# Side-chain substitutions in a minibinder against a Klebsiella synthase

The starting design is an 82-residue minibinder that lays its first strand alongside a strand of its target, 2-amino-3,7-dideoxy-D-threo-hept-6-ulosonate synthase from Klebsiella pneumoniae.

Target sequence: MELGADVIKTRFTGSPEDRLIVEAAGVPVLALGGPKTGIDGYFKFVQHCMQMGAKGVAVGRNITQDPQPAKVVAGLNAIIHENATAEDAYSLYMAK

Starting binder sequence: EEEEEEEEILEAIFLDFNDSDRRYFFTVFLFPGKDPGTVTVTVEVRGKTFTKEVPAEYARDDESKIRFAFSFAKSAVEKVEQ

Co-folded model of the target and the binder:
């Protein structure tokens, strides 16, 4: 049984200062945060976090309170695992 | 028509990074468990799903949640890639 990895979870602001968080951590960082005013803004925030060096995100309300949770997951998978843009993720979110 | 959507995801964790020449990429979902005091942890890796019911205390704080989810997900990745 492994005791688990050193991965930390911390809030990002959406600004270039977020890179300092990643540089200071010394371990993989999961980003928290982001706007609640629309999924397109949230996807841009997630793309920003990955660009700053985060290795993933943890997300609660942006999935649980969205009318299409499965499509939020599809968009996040694209950004995080496939290097998609926020615009690509939004297209998946809007697709039928 | 089927939908069974698990309607109450409590949290999702998306991770993608390399460690020791192996890529760890996975999504972990936490749902309310079937029994009081438990949560269901589901890990998805390359289209395969692994699920475990654990005491809710394992998801009580960020450190415990991340440690358990990462350990569970690493085992899942190793099974899928080997």
């Amino acid at each position: 049984m492994e005791l688990g990895a050193d991965v930390i979870k911390t809030r990002f602001t959406g600004s270039p200062e977020d890179r300092l968080i990643v540089e200071a951590a010394g371990v993989p960082v999961l980003a928290l945060g982001g706007p609640k005013t629309g999924i397109d803004g949230y996807f841009k925030f997630v793309q920003h976090c990955m660009q700053m060096g985060a290795k993933g995100v943890a997300v609660g309300r942006n999935i649980t309170q969205d009318p299409q949770p499965a499509k939020v997951v599809a968009g996040l998978n694209a950004i995080i695992h496939e290097n998609a843009t926020a615009e690509d993720a939004y297209s998946l979110y809007m697709a039928k | 028509e089927e939908e069974e959507e698990e309607e109450e995801i409590l949290e999702a964790i998306f991770l993608d990074f390399n460690d020791s020449d192996r890529r760890y990429f996975f999504t972990v979902f936490l749902f309310p468990g079937k029994d009081p005091g438990t949560v269901t942890v589901t890990v998805e890796v390359r289209g395969k799903t692994f699920t475990k019911e654990v005491p809710a205390e394992y998801a009580r704080d960020d450190e415990s949640k991340i440690r358990f989810a990462f350990s569970f997900a690493k085992s899942a990745v190793e099974k899928v890639e080997q």

Nothing here is measured; all structures and binding effects are computational predictions.

Binder residues A12, F14 and D16 form backbone hydrogen bonds with target V59, V57 and K55, respectively. The F14 ring sits in a largely hydrophobic pocket of target V57, V59, V73, L76, N77 and I80. The binder's second strand reaches target V73 and H81, while its first helix covers target L3, A5, V7, K9 and L30.

Each variant is made from, and compared with, the best design so far, called the reference. Residues belong to the binder unless marked as the target's.

Variant 1. F70R is predicted to be highly unfavorable for binding. In the reference, this helix phenylalanine rests against target A5; with arginine, no reliable binding arrangement emerges. A charged group is probably poorly tolerated on this nonpolar patch.

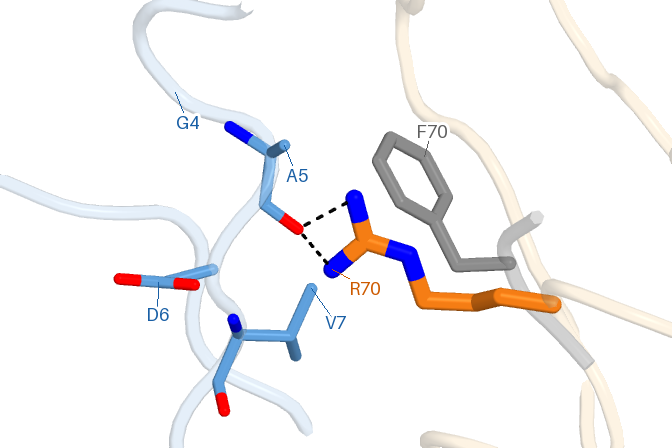
F70R near target G4, A5, D6 and V7, with the old side chain gray, the new one orange and target residues blue. Here and below, any dashes link polar atoms that lie close in one sampled model; only those that persist from model to model count as bonds in the text.

Variant 2. With F14D, D62N, K65E and R67H, the modelled grip on the target loosens greatly. The binder finds no dependable position. Placing a carboxylate in the F14 pocket is a plausible cause, although the D62 salt bridge to target K9 is given up too.

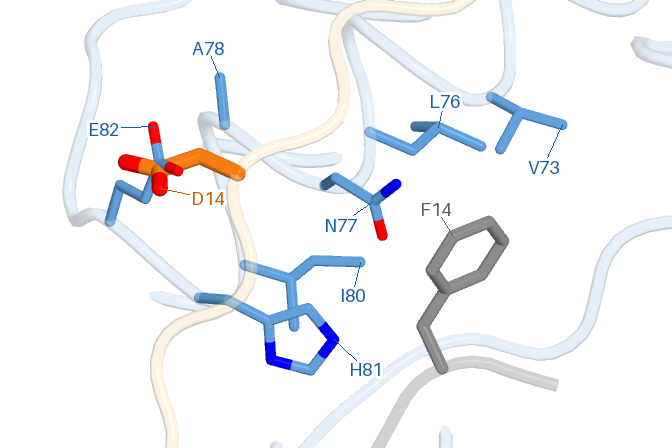
F14D, overlaid on the earlier design's pose, near target V73, L76, N77 and I80.

Variant 3. The model indicates that A12I strengthens the interface. The backbone bond to target V59 persists, and the larger side chain now meets target V59 and T64, apparently filling space that alanine leaves empty. Nearby, E8 gains a salt bridge to target R61, and I9 a backbone hydrogen bond to target T64. This variant becomes the reference.

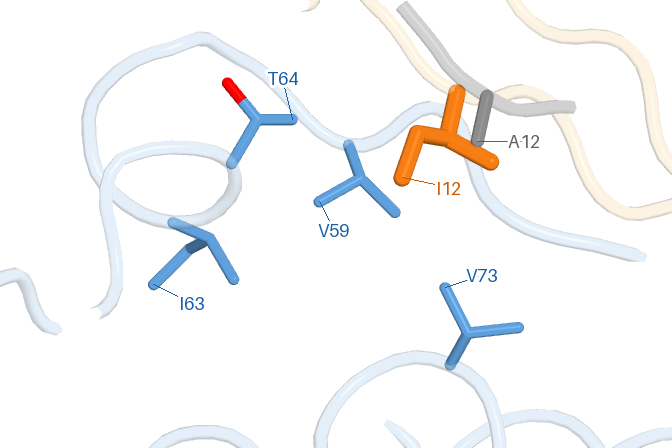
A12I beside target V59, I63, T64 and V73.

Variant 4. Should I13V, R23V and E63D be made, recognition of the target is expected to deteriorate sharply. Previously, I13 touches target L30, R23 hydrogen-bonds to the backbone of target H81, and E63 has no steady partner. The new complex is too uncertain to show which substitution matters.

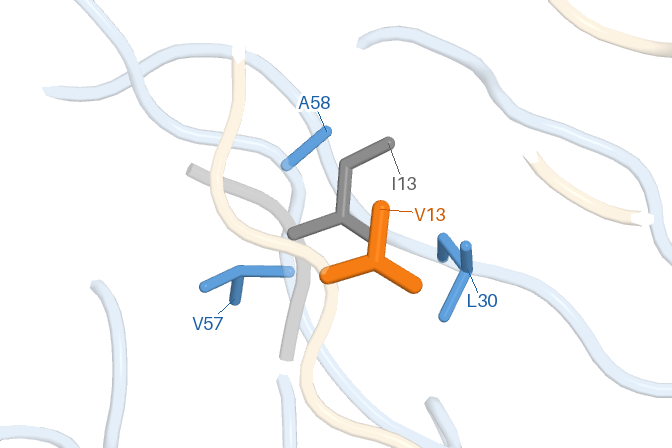
I13V beside target L30, V57 and A58.

Variant 5. With L10F, F25W and F70Y introduced, predicted affinity falls. W25 stays on target H81, and Y70 meets target D6 and V7 in place of A5 and V7. F10 reaches target T64, while I9 loses its hold on that residue and the E8 salt bridge disappears.

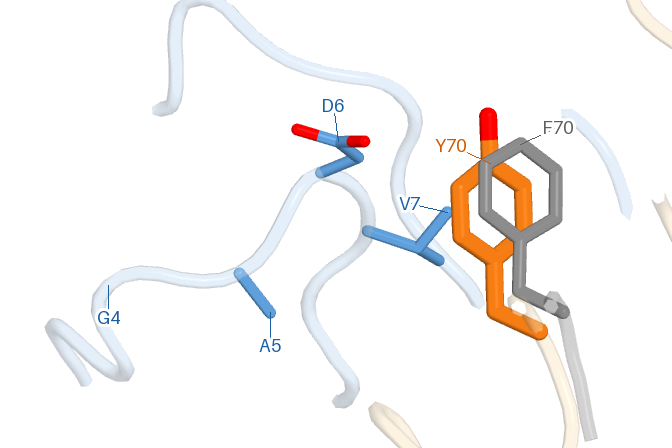
F70Y near target G4, A5, D6 and V7.

Variant 6. Together, D16N, R23Y, F29P and D62H are computed to be strongly unfavorable for binding. The original residues contact target H81, K55, V73 and K9, whereas the variant cannot be placed reliably. Proline, which lacks a backbone amide hydrogen, may disrupt the second strand, but its effect is not isolated.

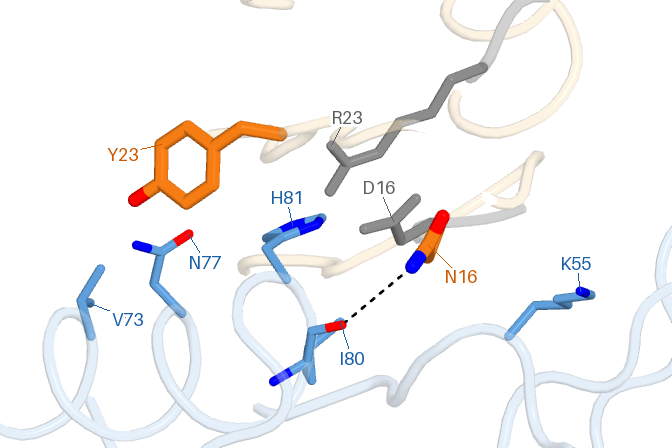
D16N and R23Y with target K55, V73, N77, I80 and H81.

Variant 7. The predicted grip of the L10Y variant loosens. Leucine only grazes target R61, whereas tyrosine lies against target T64, and the E8 and I9 contacts vanish as in variant 5. The repetition suggests that an aromatic ring here competes with I9 for the same threonine.

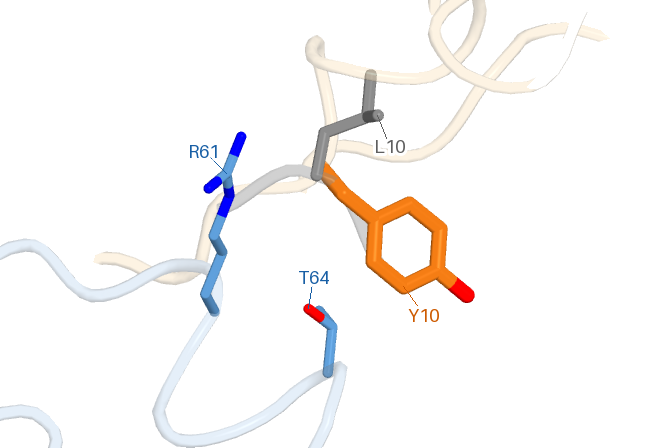
L10Y beside target R61 and T64.

Variant 8. According to the model, E11M, L15A, D16K and F25N strengthen the interface. M11 trades a salt bridge with target K9 for packing against target A58. K16 keeps its backbone pairing but leaves target H81 for target M50, I80 and N83, a reach that suits its long side chain. The smaller A15 and N25 make only marginal contact. The binder shifts, bringing I13 onto target A58 and the F26 backbone to target H81, while losing contacts at target R61 and T64. No substitution can be credited alone, and all four enter the reference.

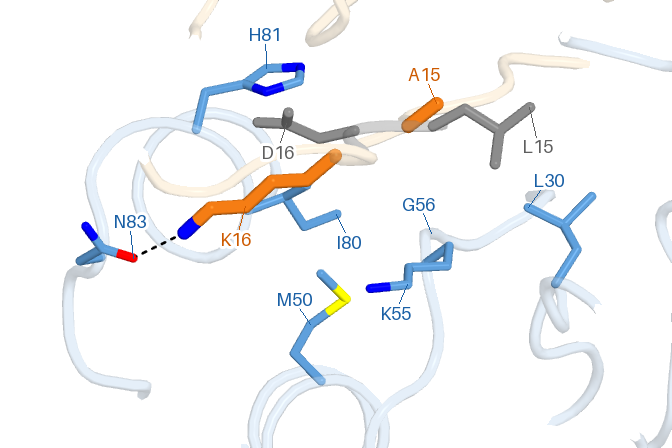
D16K and L15A among target L30, M50, K55, I80, H81 and N83.

Variant 9. If F70L is made, recognition is predicted to improve. Leucine retains the ring's contacts with target V7 and L30 and adds target L3, while F17 also reaches target L30. A branched aliphatic side chain seems to fit this hydrophobic cluster better than a flat ring. F70L is carried forward.

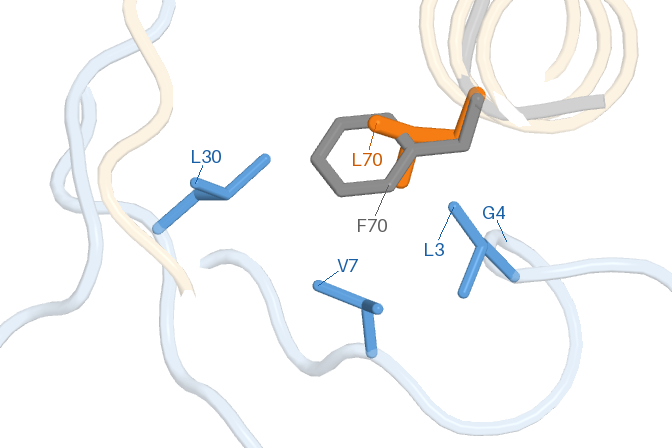
F70L near target L3, G4, V7 and L30.

Variant 10. With F14M introduced, computed affinity holds about steady. Methionine keeps the backbone bond and the packing on target L76, N77 and I80, adding target H81 but giving up side-chain contact with target V57, V59 and V73. Restored E8 and I9 bonds may compensate. The reference keeps F14.

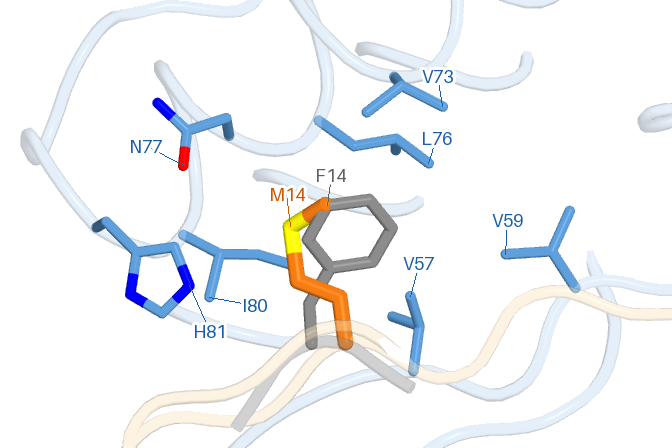
F14M among target V57, V59, V73, L76, N77, I80 and H81.

Variant 11. The combination of I13T, F29Y and K74N is predicted to be very unfavorable for binding. The first strand slips out of register: T13 replaces F14 in pairing with target V57, and L10 replaces I12 opposite target V59. Y29 settles on target V73, but N74 nearly loses target L3. The slippage probably explains the decline, whichever substitution triggers it.

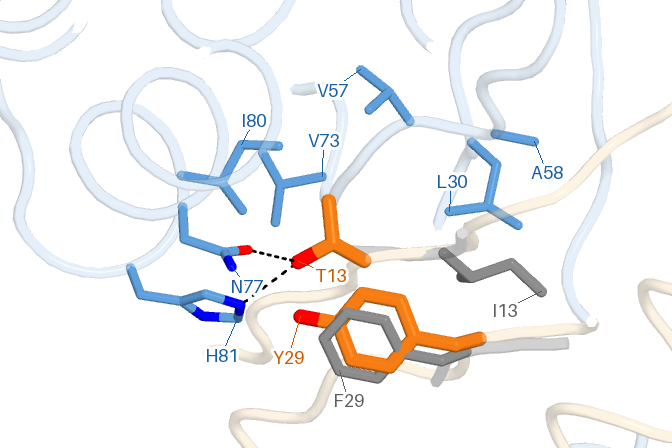
I13T and F29Y with target V57, A58, V73, N77, I80 and H81.

Variant 12. The modelled grip of the R67Y variant neither tightens nor loosens appreciably. Neither side chain maintains contact with the target from this helix position, and the reference is unchanged.

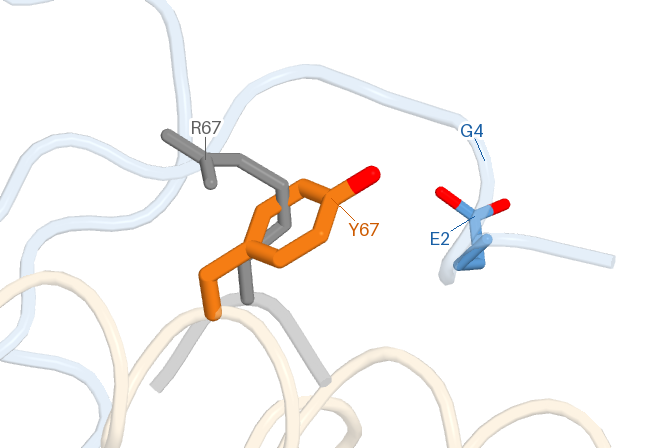
R67Y near target E2 and G4.

Variant 13. The model finds that A15P severely weakens the interface. Alanine merely brushes target K55, G56 and H81. Proline gains a backbone hydrogen bond to target H81, but T27 loses its bond to that histidine and I13 leaves target A58. The size of the effect may reflect proline distorting the strand between two paired residues.

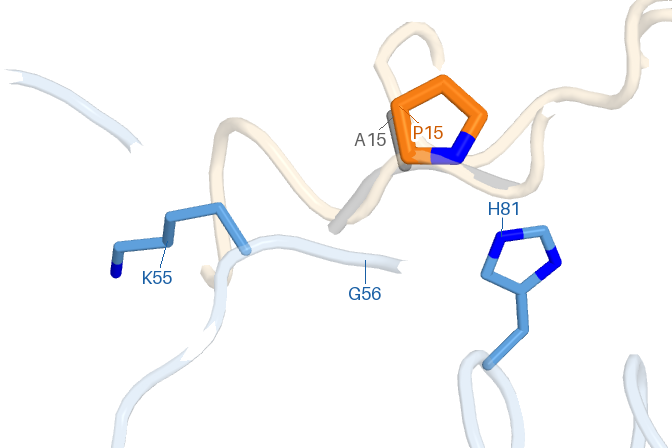
A15P beside target K55, G56 and H81.

Variant 14. Should I13F be made, predicted recognition deteriorates. The ring still contacts target A58, but I66 loses that residue and F14 loses target V73. The added bulk may crowd neighboring side chains, outweighing new I9 and I12 contacts with target T64.

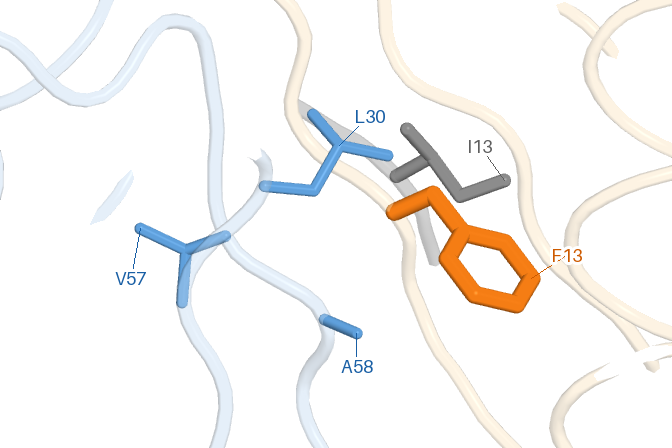
I13F beside target L30, V57 and A58.

Variant 15. With I12V, A15G, K16R and I66P introduced, expected affinity falls. V12 and G15 preserve the earlier contacts, R16 adds a hydrogen bond to the backbone of target I80, and P66 keeps target K9 but loses target A58. These modest changes explain little; proline in a helix and glycine in a strand may destabilize the binder itself.

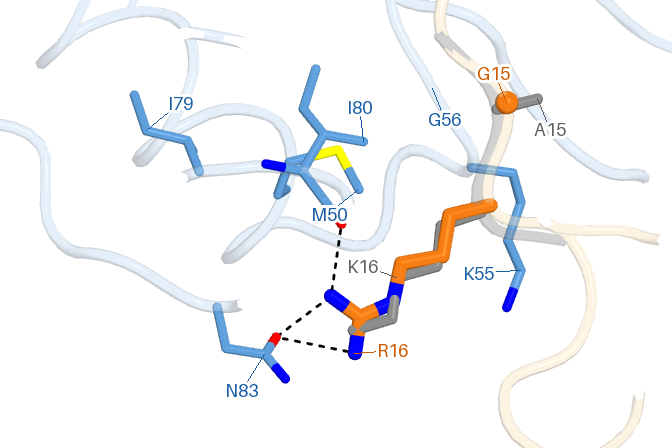
K16R and A15G near target M50, K55, G56, I80 and N83.

Variant 16. I13V is predicted to be favorable for binding. Isoleucine presses on target A58, whereas valine only skims it. I12 exchanges target I63 for target V59 and T64, and I9 regains its backbone bond. A smaller nonpolar residue may let the strand seat better. Variant 4 therefore probably suffers from its other substitutions or its different background. V13 joins the reference.

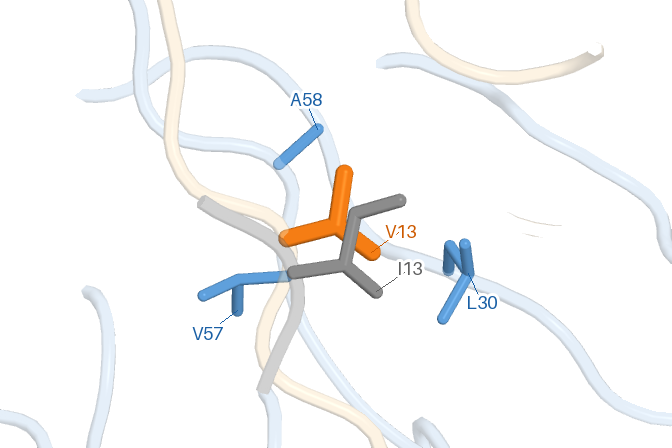
I13V beside target L30, V57 and A58.

Variant 17. The computed grip of the V41I variant is essentially unchanged. This third-strand position has no lasting target contact with either side chain, and V41 stays.

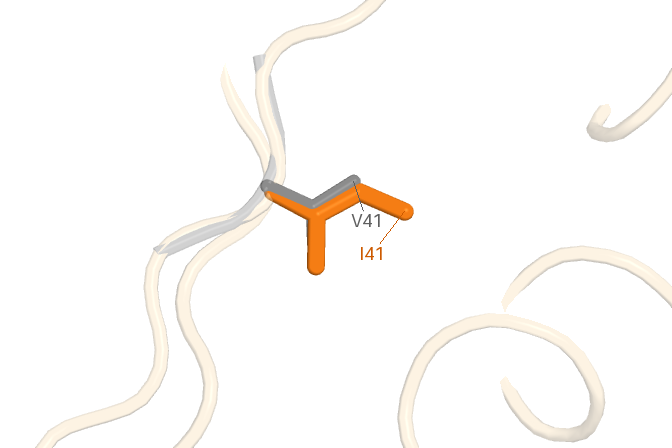
V41I, with no target residue close enough to draw.

Variant 18. In the model, F17M, N18R and R67D strengthen the interface. M17 retains target L3, V7, L30 and K55 while releasing target M1 and P28. Where N18 scarcely reaches target M1, R18 pairs its backbone with target L3. D67 forms a salt bridge with target K9, giving a previously idle position a complementary charge. Their separate contributions are unresolved, and all three are kept.

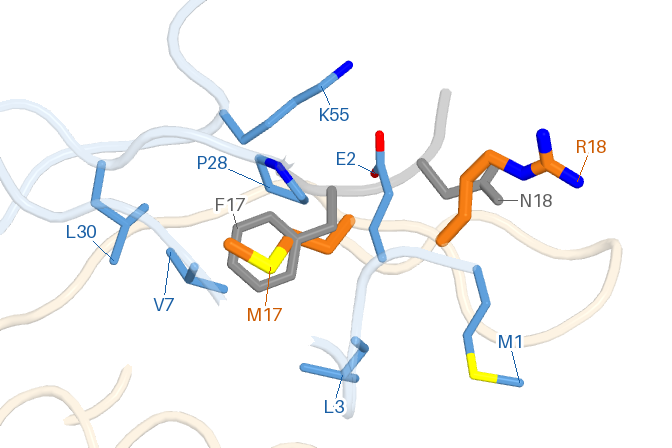
F17M and N18R among target M1, L3, V7, P28, L30 and K55.

Variant 18 is the best design overall, with predicted binding far better than that of the start. It carries E11M, A12I, I13V, L15A, D16K, F17M, N18R, F25N, R67D and F70L.

Final binder sequence: EEEEEEEEILMIVFAKMRDSDRRYNFTVFLFPGKDPGTVTVTVEVRGKTFTKEVPAEYARDDESKIDFALSFAKSAVEKVEQ

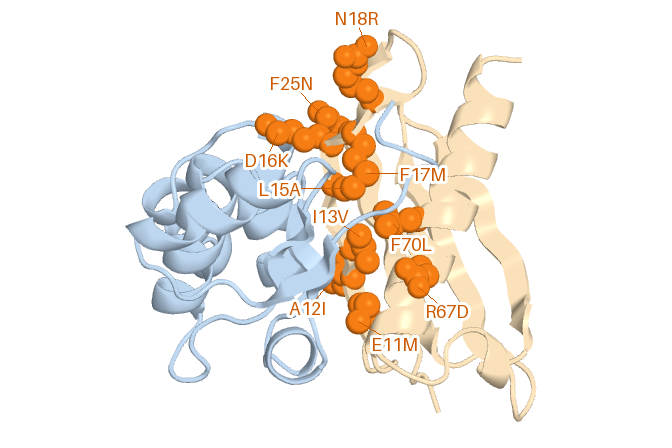
The final complex, with the target pale blue, the binder pale orange and side chains that differ from the start as orange spheres.

For this target, the predictions favor a strand held in register, with positions 12, 14 and 16 paired to target V59, V57 and K55. Along it, they prefer isoleucine at 12, compact valine at 13, and phenylalanine or methionine in the pocket at 14. Leucine at 70 suits the patch around target V7 and L30, which M17 also covers. A long side chain at 16, backbone pairing at 18 and an acid at 67 facing target K9 accompany gains, though only in combinations. At the edges, E8 and I9 hold target R61 and T64, and positions 25 to 27 engage target H81.

The predictions argue against aromatic rings at 10 or 13, arginine at 70, proline within the pairing strand and, less certainly, a charge at 14 or proline in the supporting strand and helix.